The target is an acyl carrier protein from Periweissella, a small protein of the kind that carries growing chains during fatty acid synthesis. The site of interest is largely helical, with hydrophobic side chains set among acidic ones.

Target sequence: MTKQDIYNTISASIMEQFNLSADKIKPELNFLNDIDADSIDFVELVLDLEDHFDVEIPDEDAEKLVTLQNTVDYIADKKGITA

The binder is a nanobody, numbered sequentially along its chain, that starts without a confidently modelled pose. Its sequence: QVQLVESGGGLVQVGGSLRLSCVVSGSTSSFIGEGWYRQAPGKRREMVADILFRSLTNYAGSVKGRFTISRDNAKKTSYLQMNNVKPEDTGVYYCRLVSRDNYWGQGTQVTVSS

Nothing here is measured in a lab: structures are predicted, and each edit is judged by how its computed interface rates. Every candidate is built from and compared with the reference, the best design so far.

What does S30N do in CDR1? Result: a predicted loss. Neither serine nor the larger asparagine yields a reliable pose, so there are no contacts to explain it.

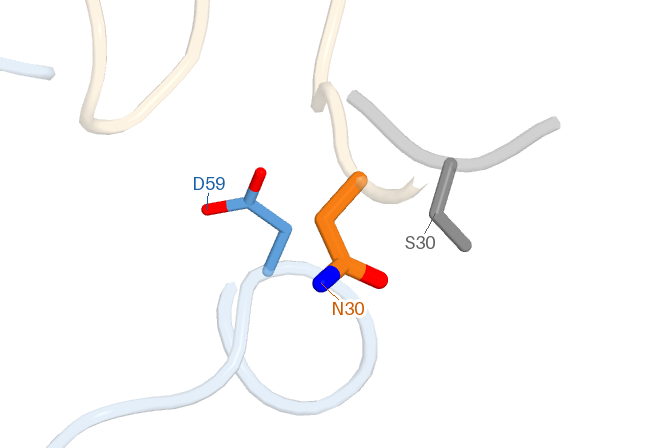
S30N near target Asp59, designs superimposed, with the old side chain gray, the new one orange and target residues blue. Throughout, dashed lines are the polar contacts of just the one model drawn; a bond that most other predictions lack is treated as absent in the text.

How about R100Y in CDR3? Result: the calculation disfavors it. An aromatic ring replaces a positive charge, which may suit an acidic target less, but the binder's placement remains uncertain.

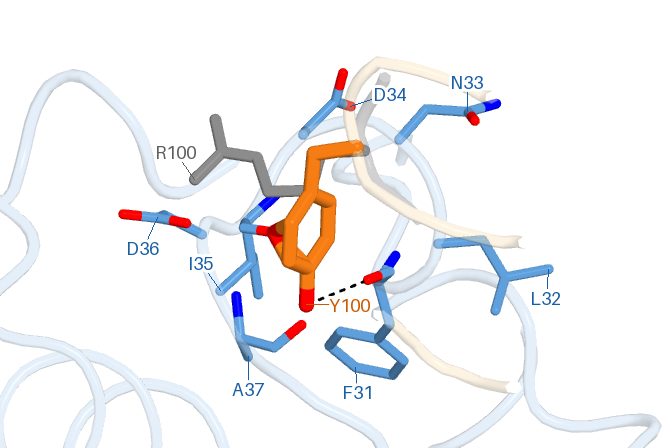
R100Y by target residues Phe31 through Ala37, designs superimposed.

What if S30N is paired with F31E in CDR1? Result: a predicted loss. The pair adds a negative charge and removes a ring, with no dependable pose to show why that matters.

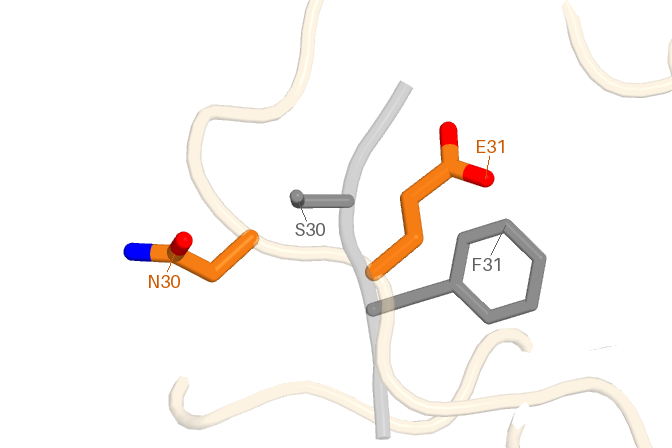
S30N and F31E, designs superimposed, with no target residue close enough to draw.

How does F53H fare in CDR2? Result: it is disfavored. Histidine is smaller and more polar than phenylalanine, but neither version docks convincingly, and the starting design remains the reference.

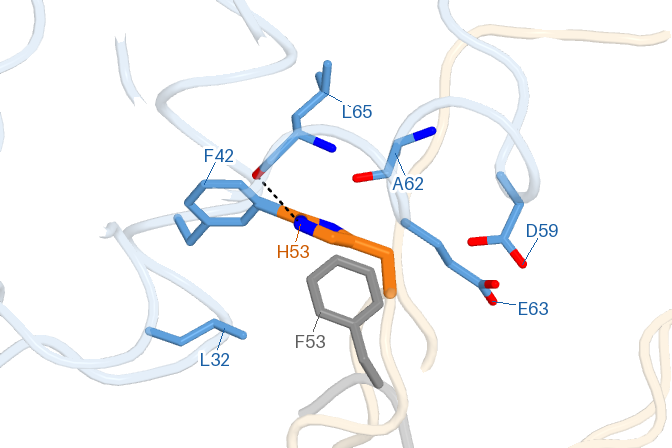
F53H with target Leu32, Phe42, Asp59, Ala62 and Glu63.

What happens with I32R in CDR1 and R54V in CDR2? Result: a large predicted gain, making this candidate the reference. A confident pose appears. Binder Arg32 forms salt bridges with target Glu50 and Asp59, hydrogen-bonds to the Ile57 backbone and rests against Val43. Binder Val54 lies against target Asp59, Glu60 and Glu63, its backbone hydrogen-bonding to Glu63.

The positive charge seems better placed at 32, between two carboxylates, though neither edit is tested alone.

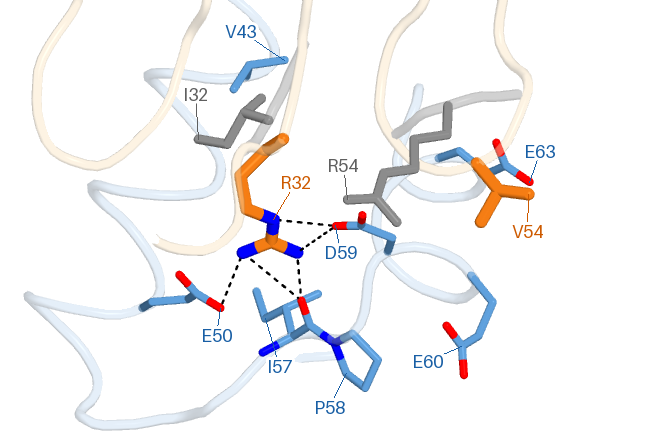
I32R and R54V with target Val43, Glu50, Ile57, Asp59, Glu60 and Glu63, designs superimposed.

What about R32Y with L56H in CDR2? Result: a predicted loss, and the pose shifts. Tyr32 packs against target Phe42, Val43, Val46 and Ala62 and hydrogen-bonds to Asp59, but cannot form salt bridges. His56 keeps touching target Leu32 and adds hydrogen bonds to its backbone and to Asp36, while giving up Phe42 and Glu63. The new contacts apparently fail to repay the old.

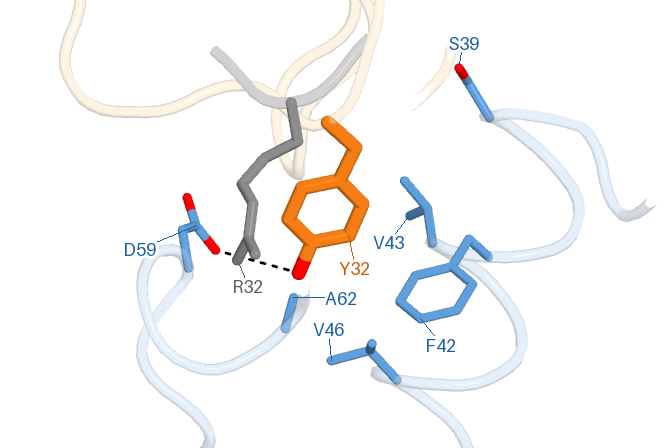
R32Y with target Phe42, Val43, Val46, Asp59 and Ala62, designs superimposed.

What does S55G do in CDR2? Result: the calculation strongly disfavors it, and the pose becomes unreliable. Ser55 hydrogen-bonds to target Glu63 through its backbone, which glycine could also do, so that contact is no explanation. Glycine may leave the loop too flexible.

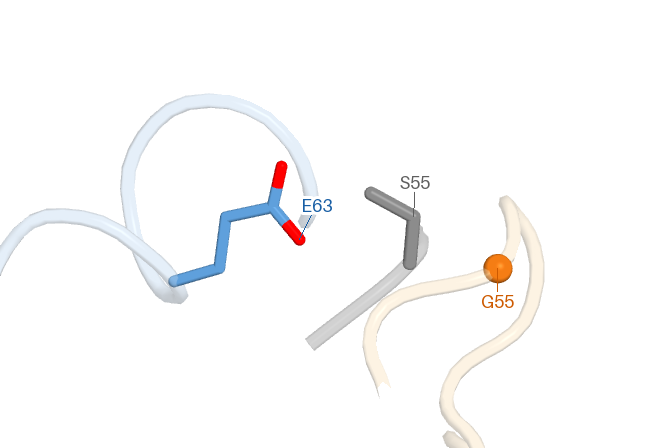
S55G beside target Glu63, designs superimposed.

How do G33V in CDR1 and S55V fare together? Result: a large predicted loss, with no trustworthy pose. In the reference, Gly33 has no steady contact and Ser55 bonds to target Glu63. Valine branches close to the backbone and could strain either loop, but the two effects cannot be separated.

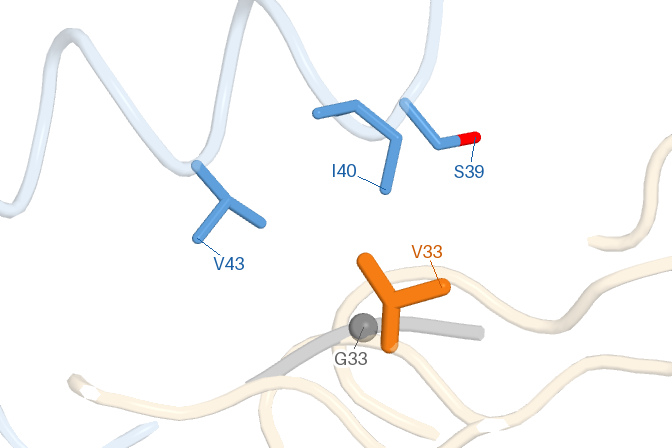
G33V with target Ser39, Ile40 and Val43.

What about L52T and F53Y, neighbors in CDR2? Result: the pair is heavily disfavored, and confidence in the pose is gone. In the reference, Leu52 covers target Ser39, Phe42 and Val43, while Phe53 sits among Phe42, Val43, Val46, Asp59, Ala62 and Glu63. Both edits add a hydroxyl where the hydrophobic patch probably prefers plain hydrocarbon.

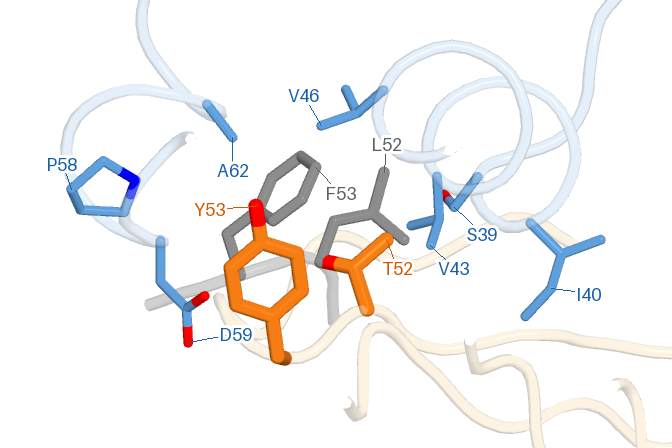
L52T and F53Y with target Ser39, Ile40, Val43, Val46, Asp59 and Ala62.

How does F53H do against the current reference? Result: a large predicted loss. This single edit unsettles the whole pose, suggesting that a smaller, polar ring cannot replace phenylalanine against target Phe42, Val43 and Val46.

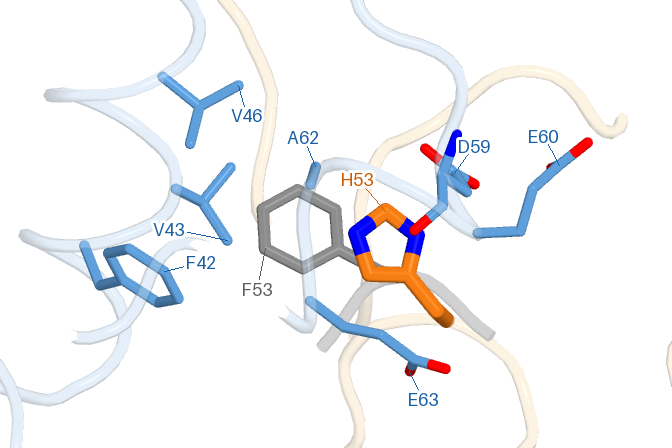
F53H with target Phe42, Val43, Val46 and Ala62, designs superimposed.

And F53S together with N102D in CDR3? Result: the calculation disfavors them by a wide margin, leaving no clear pose. Asn102 has no regular partner on the target, so losing the Phe53 ring is the likelier cause, although the added negative charge could contribute.

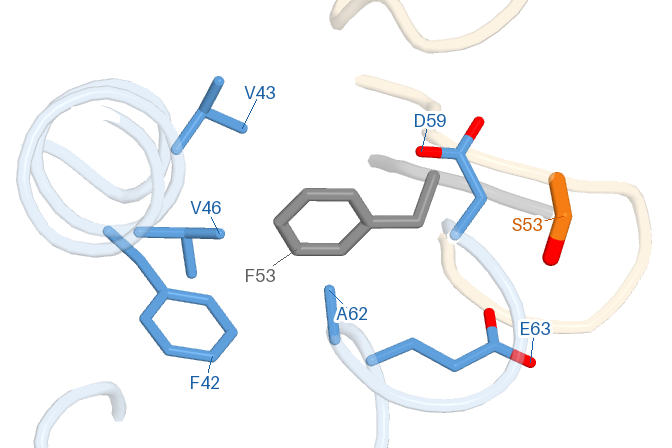
F53S with target Phe42, Val43, Val46 and Ala62, designs superimposed.

What if F53E is combined with V54K? Result: a large predicted loss, with the binder's placement uncertain. Lysine might complement the target acids that Val54 touches, but glutamate brings charge to the hydrophobic patch, close to target Asp59 and Glu63. That mismatch plausibly dominates.

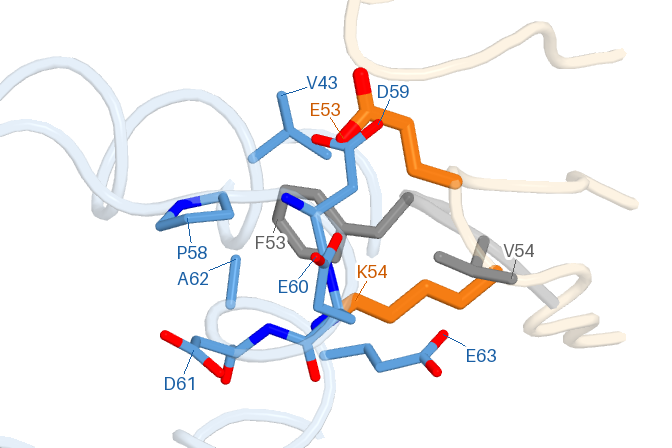
F53E and V54K with target Val43, Asp59, Glu60 and Glu63, designs superimposed.

What does L52I do? Result: the calculation favors it, and it becomes the reference. Isoleucine touches the same target Ser39, Phe42 and Val43 as leucine. Elsewhere, binder Asp50 no longer sits close to the like-charged target Asp38, which may help, though binder Tyr37 loses its hydrogen bond to Asp38 and binder Leu56 leaves target Leu32.

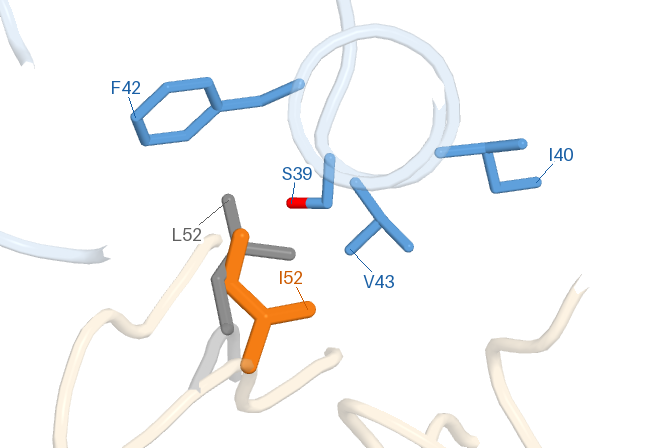
L52I with target Ser39, Ile40, Phe42 and Val43.

How does S30N fare alongside G33L? Result: essentially no predicted change, so the reference stays. Position 30 has no steady contact either way, while Leu33 reaches target Ser39, Ile40 and Val43. Binder Arg100 gains a salt bridge to target Glu50 but loses its hydrogen bond to the Leu47 backbone, and binder Val98 leaves Val43. These exchanges may cancel.

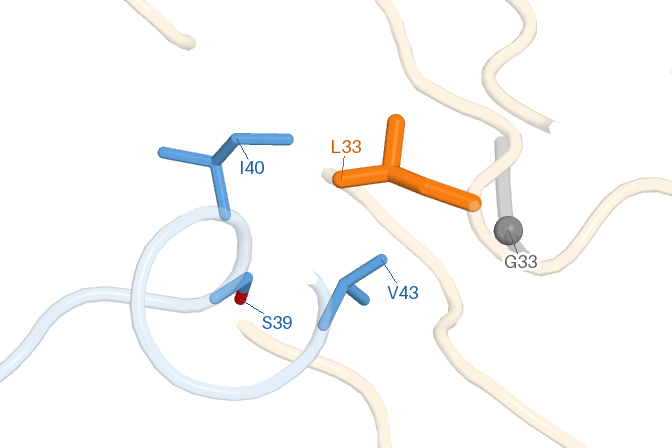
G33L with target Ser39, Ile40 and Val43.

What about R32N with F53Y? Result: a predicted loss. Asn32 keeps target Val43 but loses both salt bridges and the bond to Ile57. Tyr53 keeps most of phenylalanine's contacts, though not Val46, and binder Arg100 loses its salt bridge to target Asp51. The pose survives, so tyrosine can fit, and the lost charge pairs may matter more.

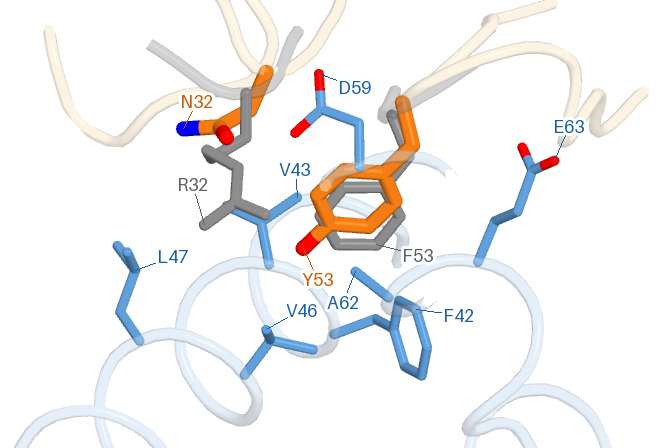
R32N and F53Y with target Phe42, Val43, Val46, Leu47, Asp59 and Glu63.

What does F31E do by itself? Result: the calculation rates it about level, and it is not kept. Neither side chain contacts the target steadily, which probably explains the tolerance.

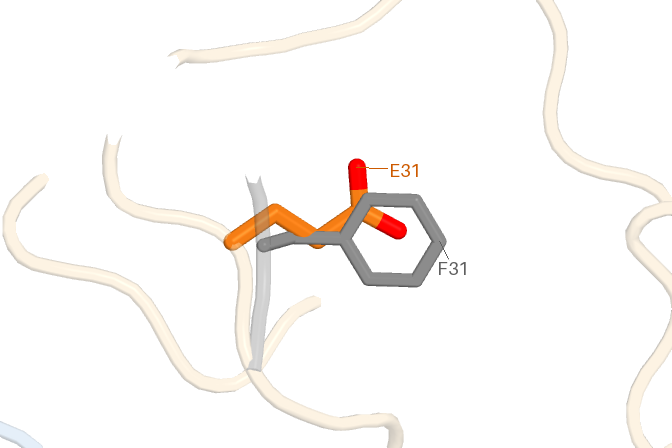
F31E, with no target residue near enough to be drawn.

How do D50E and F53L fare in CDR2? Result: they are disfavored. Binder Glu50 preserves aspartate's hydrogen bond to target Ser39. Leu53 still touches target Phe42, Asp59, Ala62 and Glu63 but misses Val43 and Val46, hinting that size matters here as well as hydrophobicity.

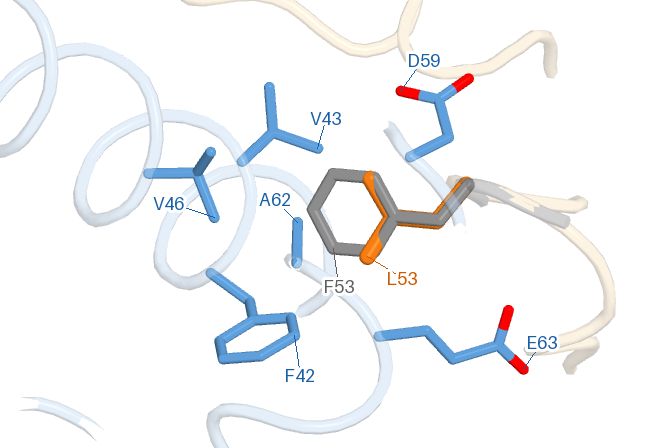
F53L with target Phe42, Val43, Val46, Asp59, Ala62 and Glu63.

What happens with S55T and R100H? Result: a predicted loss. Thr55 keeps the backbone hydrogen bond to target Glu63 and adds another. His100, however, only grazes target Leu47 and Asp51, whereas arginine packs against Leu47, bonds to its backbone and forms salt bridges with Asp48 and Asp51. The shorter, mostly neutral histidine is the likelier cost, despite a new salt bridge from binder Arg96 to target Glu44.

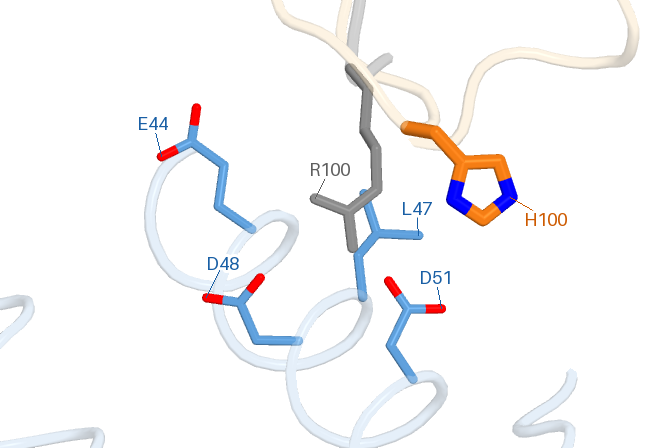
R100H with target Glu44, Leu47, Asp48 and Asp51.

What about G33L with I52L? Result: a predicted gain, and both edits are kept. Leu33 packs against target Ser39 and Ile40, where glycine makes no steady contact, and the restored Leu52 holds Ser39 and Phe42 but not Val43. Binder Arg100 trades its bond to the target Leu47 backbone for a salt bridge to Glu50.

G33L gives no gain alongside Asn30 and Ile52, and isoleucine beats leucine at 52 when 33 is glycine. The best choice at one position thus seems to depend on the other.

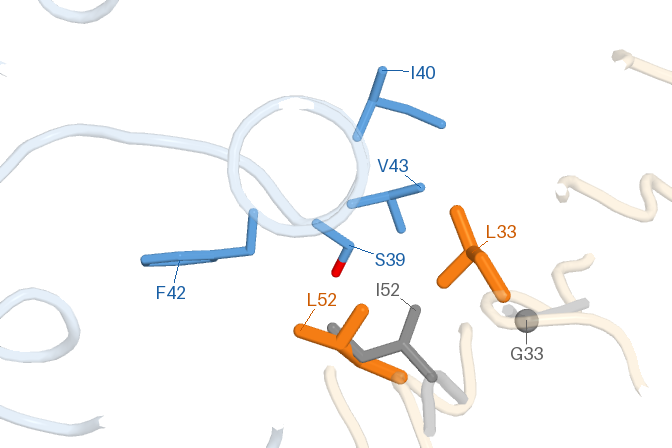
G33L and I52L with target Ser39, Ile40, Phe42 and Val43.

That candidate is the best overall, with a confident predicted interface and a large computed gain over the start. Its net edits are I32R, G33L and R54V.

Final sequence: QVQLVESGGGLVQVGGSLRLSCVVSGSTSSFRLEGWYRQAPGKRREMVADILFVSLTNYAGSVKGRFTISRDNAKKTSYLQMNNVKPEDTGVYYCRLVSRDNYWGQGTQVTVSS

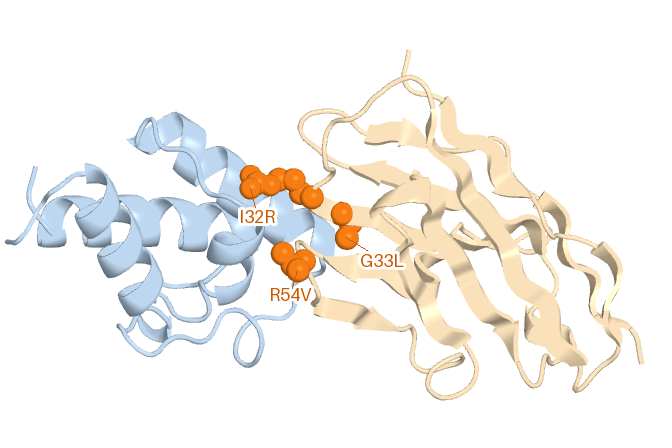
The final complex, target pale blue and binder pale orange, with side chains that differ from the start as orange spheres.

For this target, the predictions favor a hydrophobic center flanked by long, positive side chains. Binder Phe53 supplies a large nonpolar ring against target Phe42, Val46 and Ala62, while leucines at 33 and 52 cover target Ser39, Ile40 and Phe42. Binder Arg32 pairs with target Glu50 and Asp59, and binder Arg100 with Glu50 and Asp51. Valine at 54 and serine at 55 hold the CDR2 backbone against target Glu63, and binder Asp50 and Asn58 hydrogen-bond to target Ser39.

The calculations disfavor candidates that put a smaller or more polar residue at 53, remove either arginine or place glycine at 55, though many of those edits are tested only in pairs. Binder positions 30 and 31 make no steady contact and appear to offer little.